# Tuning a minibinder against a luciferase-like monooxygenase

The starting design is a 63-residue minibinder that lays its second helix across a loop-rich surface of a luciferase-like monooxygenase from Actinomycetes. All structures and binding changes described here come from computational predictions, not measurements.

Target sequence: MTTLGAVYRPQLPPENLRSVVLAAEESGVDSLWLWEDCFLESGIACASAALAWTSRLKVGVGLLPVPLRNVAITAMEAATLERLFPGRVTIGVGHGVQDWMGQVGARVASPLTLLREYTGALKALLAGDRVTVQGRYVQLDGVALDWPPSAPMPIYVGGLGMKTLDLAGEIGDGTILDASADLARVKAISSTREHPVVVYVETDSRDSAFVTDLVAQVAEAGATSVILQQSATSEDPEGFVRFVGSLDGVSA

Starting design: MTQEERDEKHIQIYDEVADQFRPELDAAYNGGDYVEFFRLLAIVEDLEDARSDAMEALYDASL

This is the structural model for those sequences.
Amino acid sequence: MTTLGAVYRPQLPPENLRSVVLAAEESGVDSLWLWEDCFLESGIACASAALAWTSRLKVGVGLLPVPLRNVAITAMEAATLERLFPGRVTIGVGHGVQDWMGQVGARVASPLTLLREYTGALKALLAGDRVTVQGRYVQLDGVALDWPPSAPMPIYVGGLGMKTLDLAGEIGDGTILDASADLARVKAISSTREHPVVVYVETDSRDSAFVTDLVAQVAEAGATSVILQQSATSEDPEGFVRFVGSLDGVSA
Amino acid sequence: MTQEERDEKHIQIYDEVADQFRPELDAAYNGGDYVEFFRLLAIVEDLEDARSDAMEALYDASL
């Protein structure tokens, strides 16, 4: 069964987050998703607040750019969130925009190698392992979390290019596809992997029949989660999440 | 030209082409056209992926 969520865009002021997450939860939205783009709101800080203000809402971060944080702090953050809010947080990682990584001195020579090393180390730390790795970009010397997650915590990988998406299929516990992916691309990517595929879909429509049909098409193409986002010119993010919450569950 | 020199040249060319997309990327993002932003970014990321092959080859040669 395909799940349905909504986006709170980081271009919206952080002061508006509380009212939107409360509206999403009141309306029965299953999940709210956050981007982490430079140099807007922190995805982790916003996720923490959203989870703390709500009781049932699931929160996803799709995605954290791996160059911005040392893998140890990401492991600490993810584990802390899972223990505080069991079963309510999903963490995705990816490249981010390399020009922005360069602006903060975090651009590396091989982003693919960094993403591979980082994701592997992150998953091992979250599994409770003591990790020693001497990679090209990731070095850990006997590092283990004192407070690992109390349950398995999958790590999703997002990407736009085919080599990155192949890597997501190889090492990720799920794949994240952005709103530019058409149905053919969703189908092509989903057919090469067995794990969850999260697909962002942009719509300003408030027509339940139209949106339900759109979601069903994306689900038929292979999406396991469809995350609806408004365009930048659309207003009323509270009303949008209430609309999403009013939709029937996705089914074939 | 050695393979290392070819790889370095490929990296330079990829970076120059990716830089040509920077004004359009910035305009799309700042204008709030996120579908267009991600469409352009997918093109840039394909270039970054090809760039990464060259960077991996240079790293392997340095070992």

Target residues are labelled as such, and all others belong to the binder. On helix 2, F37, F38, L41 and A42 cover a hydrophobic patch formed by target V97, W100 and L160. Further along, E45, D46 and D49 hydrogen-bond to the target backbone from L160 to T164, and D53 pairs with target K163. Helix 1 contributes through R22 and Y29.

Each candidate is built from the parent sequence, the best design so far, and compared with it.

## The contact face of helix 2

F38H/D46G is predicted to be tolerated, leaving the parent sequence in place. Histidine keeps the phenylalanine's contact with target D178 but leaves target L160, while glycine gives up a hydrogen bond to the backbone of target M162. D49 gains a backbone hydrogen bond to target K163, which may compensate.

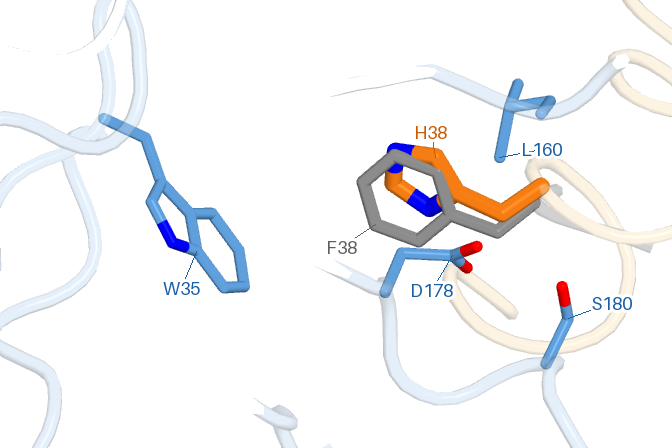
F38H is shown near target W35, L160, D178 and S180, with the old side chain gray, the new one orange and target residues blue. Each close-up shows one of several predicted models, with close polar atoms joined by dashes; the text follows the consensus of the predictions, so the two can differ.

M55D brings a large predicted gain and is carried forward. Methionine rests against target A109, whereas aspartate makes no lasting contact. The binder shifts and engages more of helix 1: D7 meets target A109 and forms a salt bridge with target R136, and Y14 reaches target Q98. The benefit probably comes from this new seating.

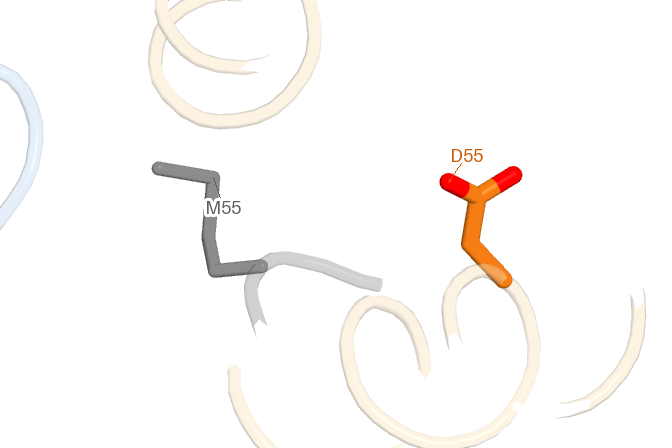
M55D is shown with the old binder laid onto the new pose.

With H10Q/F38Y, the modelled interaction gets weaker. Glutamine loses the histidine's faint touch on target A109, and tyrosine trades packing against target V97 for contact with target D178 and a hydrogen bond to target D37. The binder moves and the new D7 and Y14 contacts disappear, a plausible cost that cannot be assigned to either substitution from this pair.

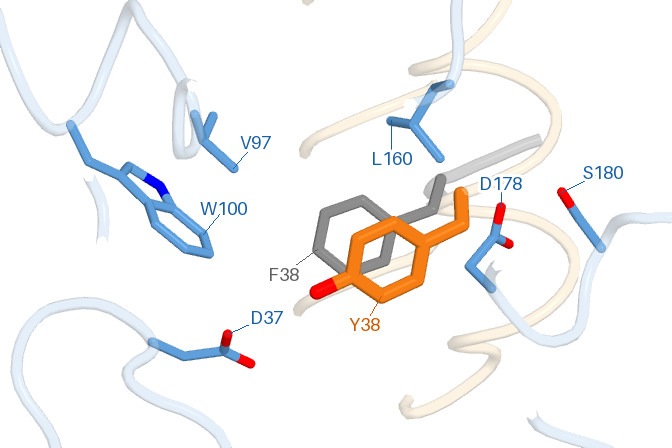
F38Y is shown among target D37, V97, W100, L160 and D178.

D7L/A42L/D46E is predicted to be damaging. Leucine at position 7 cannot form the salt bridge to target R136 and also leaves target A109. The larger L42 reaches target R185, but E46 lacks the salt bridge that D46 makes with that arginine in the parent sequence. The pose changes, and the added packing seems a poor exchange for the lost charge pairs.

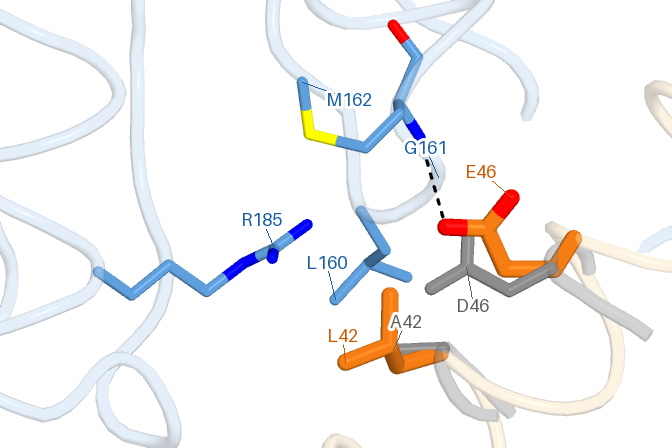
D46E and A42L are shown beside target L160, G161, M162 and R185.

E4Q/F38Y/D55F gives a large predicted loss. Position 4 stays out of contact, Y38 swaps target V97 for target D178, and F55 settles on target A109 as the original methionine did. D7 and Y14 lose their partners as the binder shifts. Positions 55 and 7 may compete for target A109, though this candidate isolates no single substitution.

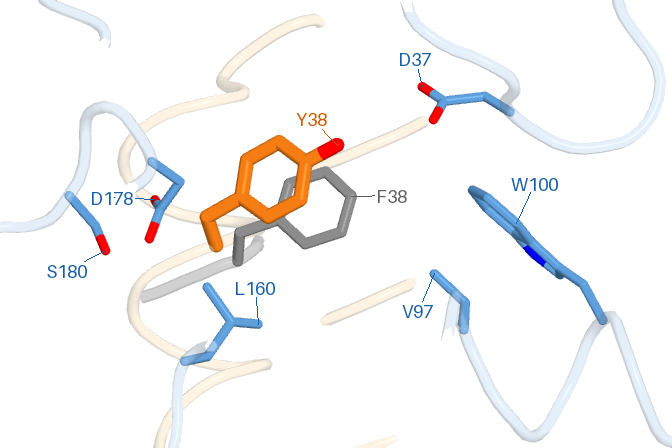
F38Y is shown with target D37, V97, L160 and D178.

## The rim of the interface

D15W/D53E weakens the modelled interaction. E53 preserves the salt bridge to target K163. Tryptophan replaces the repulsion between D15 and target D99 with packing, but sacrifices a salt bridge to target R107, making position 15 the likelier source of the loss.

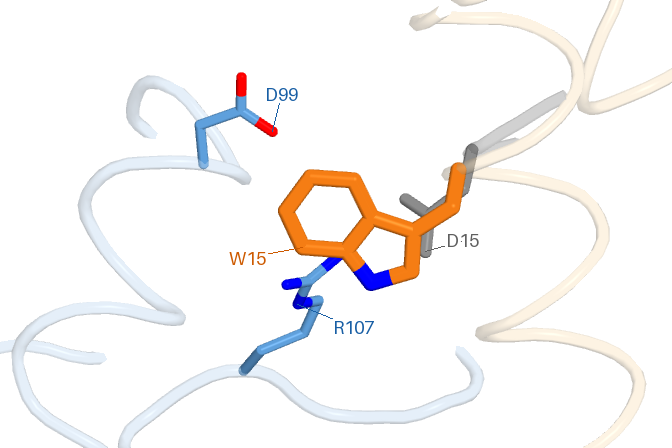
D15W is shown next to target D99 and R107.

Q20A/E48A is predicted to be advantageous, and both alanines join the parent sequence. Neither position holds a steady contact before or after, although F38 now also lies against target W100. Alanine favors helices and might steady the fold, but the contacts do not clearly explain the gain.

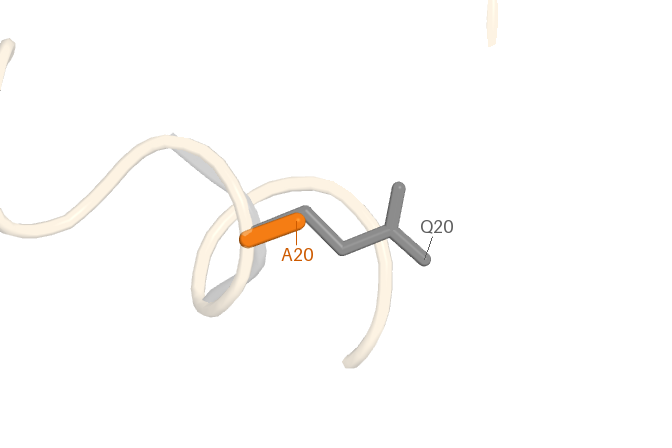
Q20A is shown with no target residue near enough to draw.

## The hydrophobic patch and the seating of helix 1

For H10Q/F21Y/F38Y, the modelled interaction gets much weaker. Positions 10 and 21 have no stable target partner in either form. Y38 keeps target L160 and adds target D178, but leaves target V97 and W100. The binder also repositions, taking D7 and I11 off target A109 and breaking the bridge to target R136.

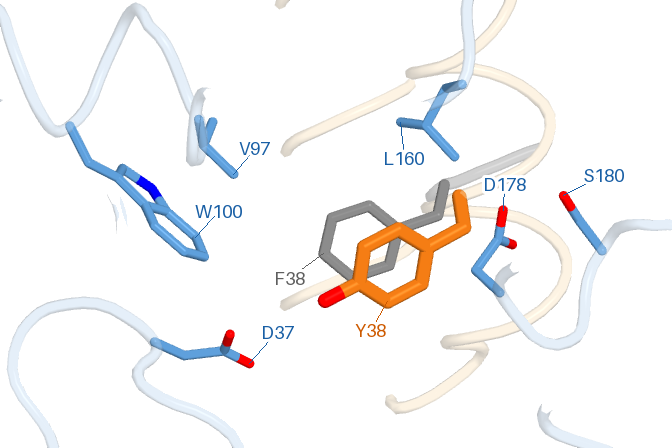
F38Y is shown near target V97, W100, L160 and D178.

F38Y alone is predicted to be neutral and is not adopted. The ring still covers target V97 and L160, and a hydrogen bond to target D37 appears as the contact with target W100 goes. Tyrosine therefore fits here, suggesting that the earlier losses depend on the substitutions accompanying it.

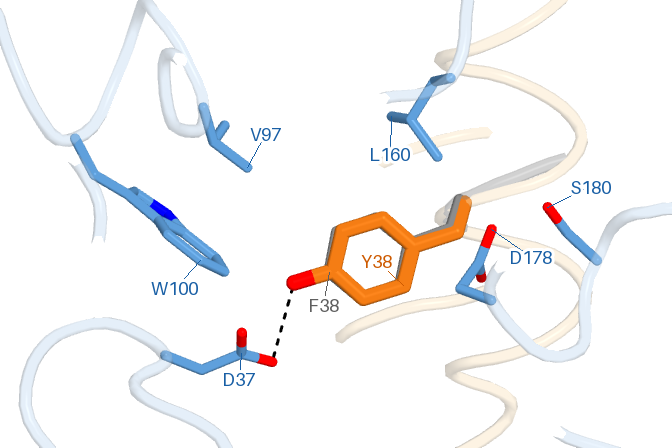
F38Y is shown alongside target D37, V97, W100 and L160.

H10Q alone produces a predicted loss. Neither side chain holds on to the target, yet the pose shifts and D7 and I11 lose their contacts. Histidine may support the seating of helix 1 indirectly, which would fit every candidate containing H10Q. A residue can matter without having a partner across the interface.

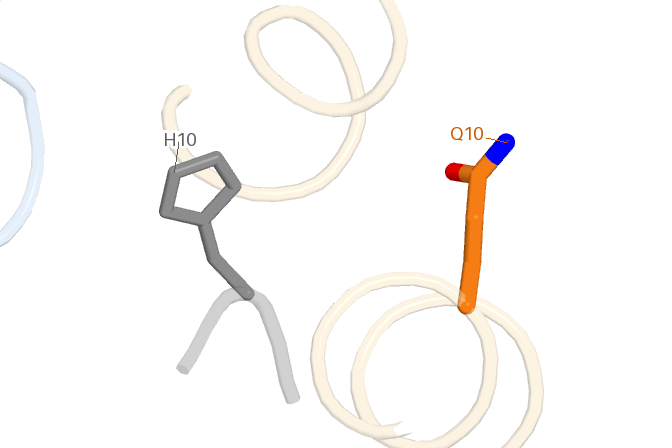
H10Q is shown with the old binder superimposed on the new pose.

Y34D/F38Y/D55F strengthens the modelled interaction and becomes the parent sequence. D34 exchanges the tyrosine's packing against target Q11 and A232 for a salt bridge to target R9, despite lying near the acidic target E202. Y38 hydrogen-bonds to target D37. This time F55 stays off the target and the pose holds, so aspartate at 55 is not essential. The new salt bridge is a plausible source of the gain, but Y34D is not tested alone.

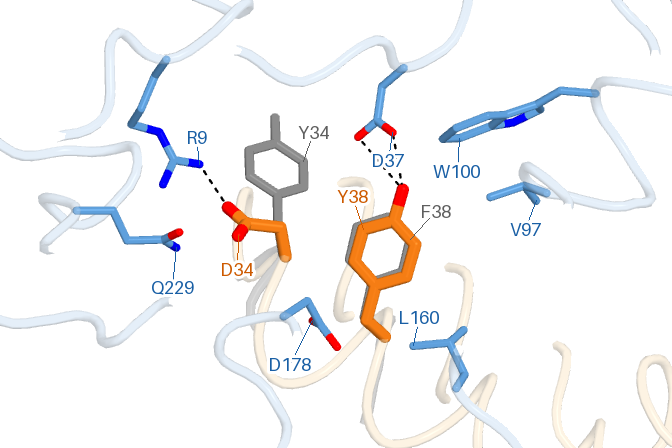
F38Y and Y34D are shown with target R9, D37, V97, L160 and Q229.

D7Y/Y38K is predicted to be severely damaging, and no reliable binding arrangement emerges. The pair removes the acid that bridges to target R136 and replaces the ring covering target V97 and L160 with a flexible, charged side chain. Burying a charge is usually costly, though either substitution could be responsible.

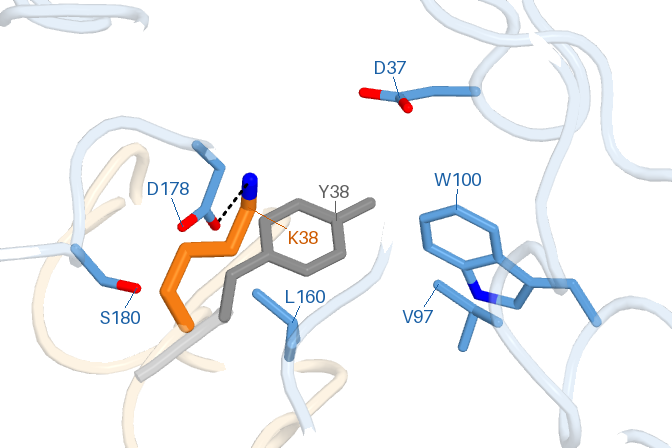
Y38K is shown amid target D37, V97, W100, L160 and D178.

## The connecting loop and the polar contacts

G32V/D53E leaves predicted binding about the same, so the parent sequence stays. In the binder's loop, glycine only grazes target A232, while valine rests against both that residue and target Q11. E53 maintains the pairing with target K163. The extra packing brings no evident benefit.

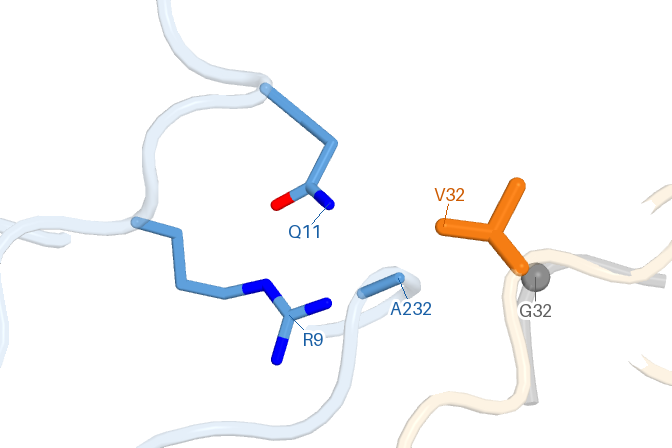
G32V is shown near target R9, Q11 and A232.

D15N is predicted to be tolerated but is not carried forward. The salt bridge to target R107 becomes a hydrogen bond, and the neutral amide removes the repulsion from target D99. These effects may cancel. Unlike tryptophan, asparagine retains a polar link to the arginine.

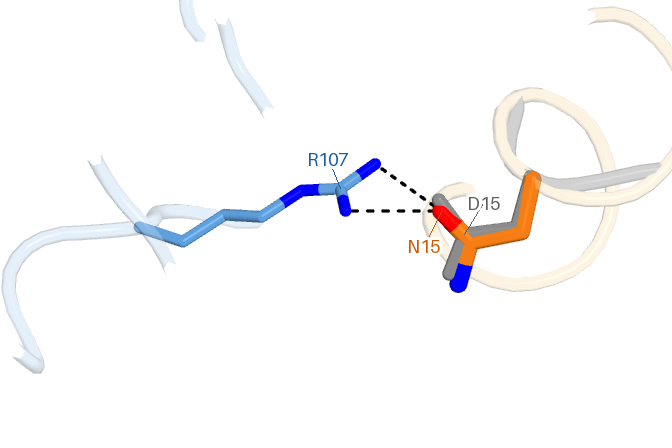
D15N is shown beside target R107.

R22L makes little difference to the modelled interaction, and the parent sequence is retained. Leucine loses the salt bridge to target D99 and finds no new partner. D15 also ceases to crowd that same acid, which may offset the loss.

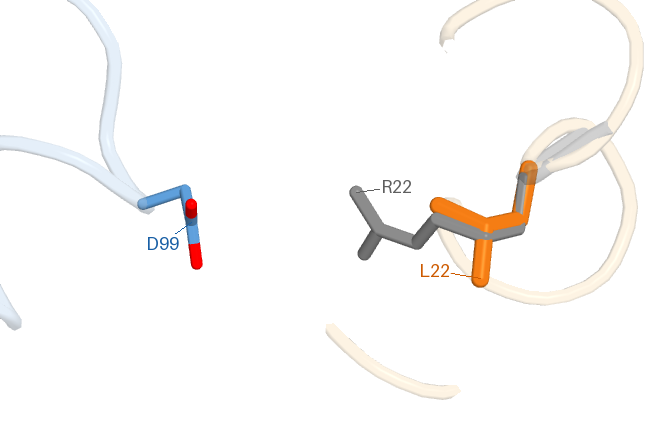
R22L is shown beside target D99.

R39Y/E45M/D46I causes a large predicted loss, and the binder can no longer be placed with confidence. R39 only brushes target S180, but E45 hydrogen-bonds to target G161 and T164, and D46 engages the backbone of target M162 and the charge of target R185. Hydrophobic side chains cannot supply these bonds, which is the likeliest explanation, although the substitutions are not separated.

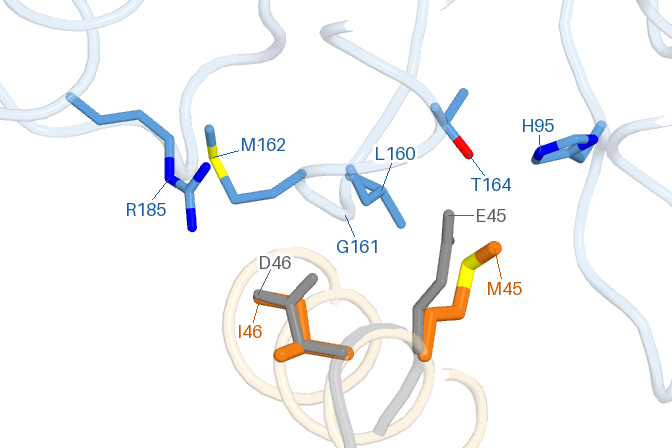
E45M and D46I are shown near target G161, M162, T164 and R185, with the variant laid onto the earlier design's pose.

## The interface as a whole

The best design carries Q20A/Y34D/F38Y/E48A/M55F relative to the start, with position 55 passing through aspartate on the way. It shows a large predicted gain over the starting design, and its interface is modelled with confidence.

Final design: MTQEERDEKHIQIYDEVADAFRPELDAAYNGGDDVEFYRLLAIVEDLADARSDAFEALYDASL

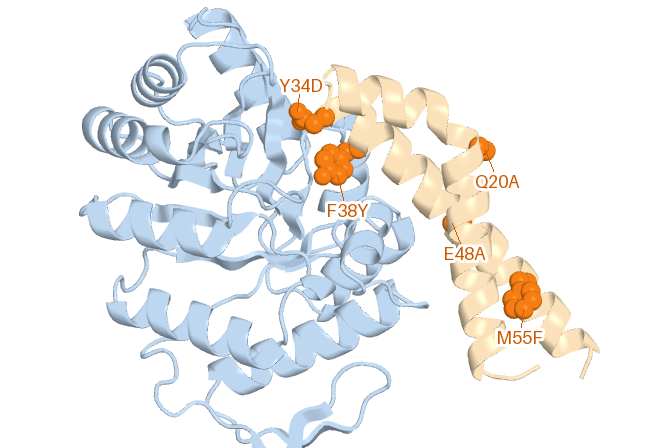
The final complex is shown with the target pale blue, the binder pale orange and side chains that differ from the start as orange spheres.

The predictions favor a hydrophobic center, with F37, L41, A42 and phenylalanine or tyrosine at 38 covering target V97, W100 and L160. Around it they favor acids: D34 facing target R9, E45 and D46 along the backbone of target G161 and M162, and D53 or a glutamate facing target K163. On helix 1, they favor D7 paired with target R136, I11 on target A109, histidine at 10, and a polar partner for target R107 at 15. R22 appears replaceable.

The changes to avoid, mostly judged from combinations, are lysine at 38, hydrophobic replacements for the acids at 7, 15, 45 and 46, and any substitution that pulls helix 1 away from target A109 and R136.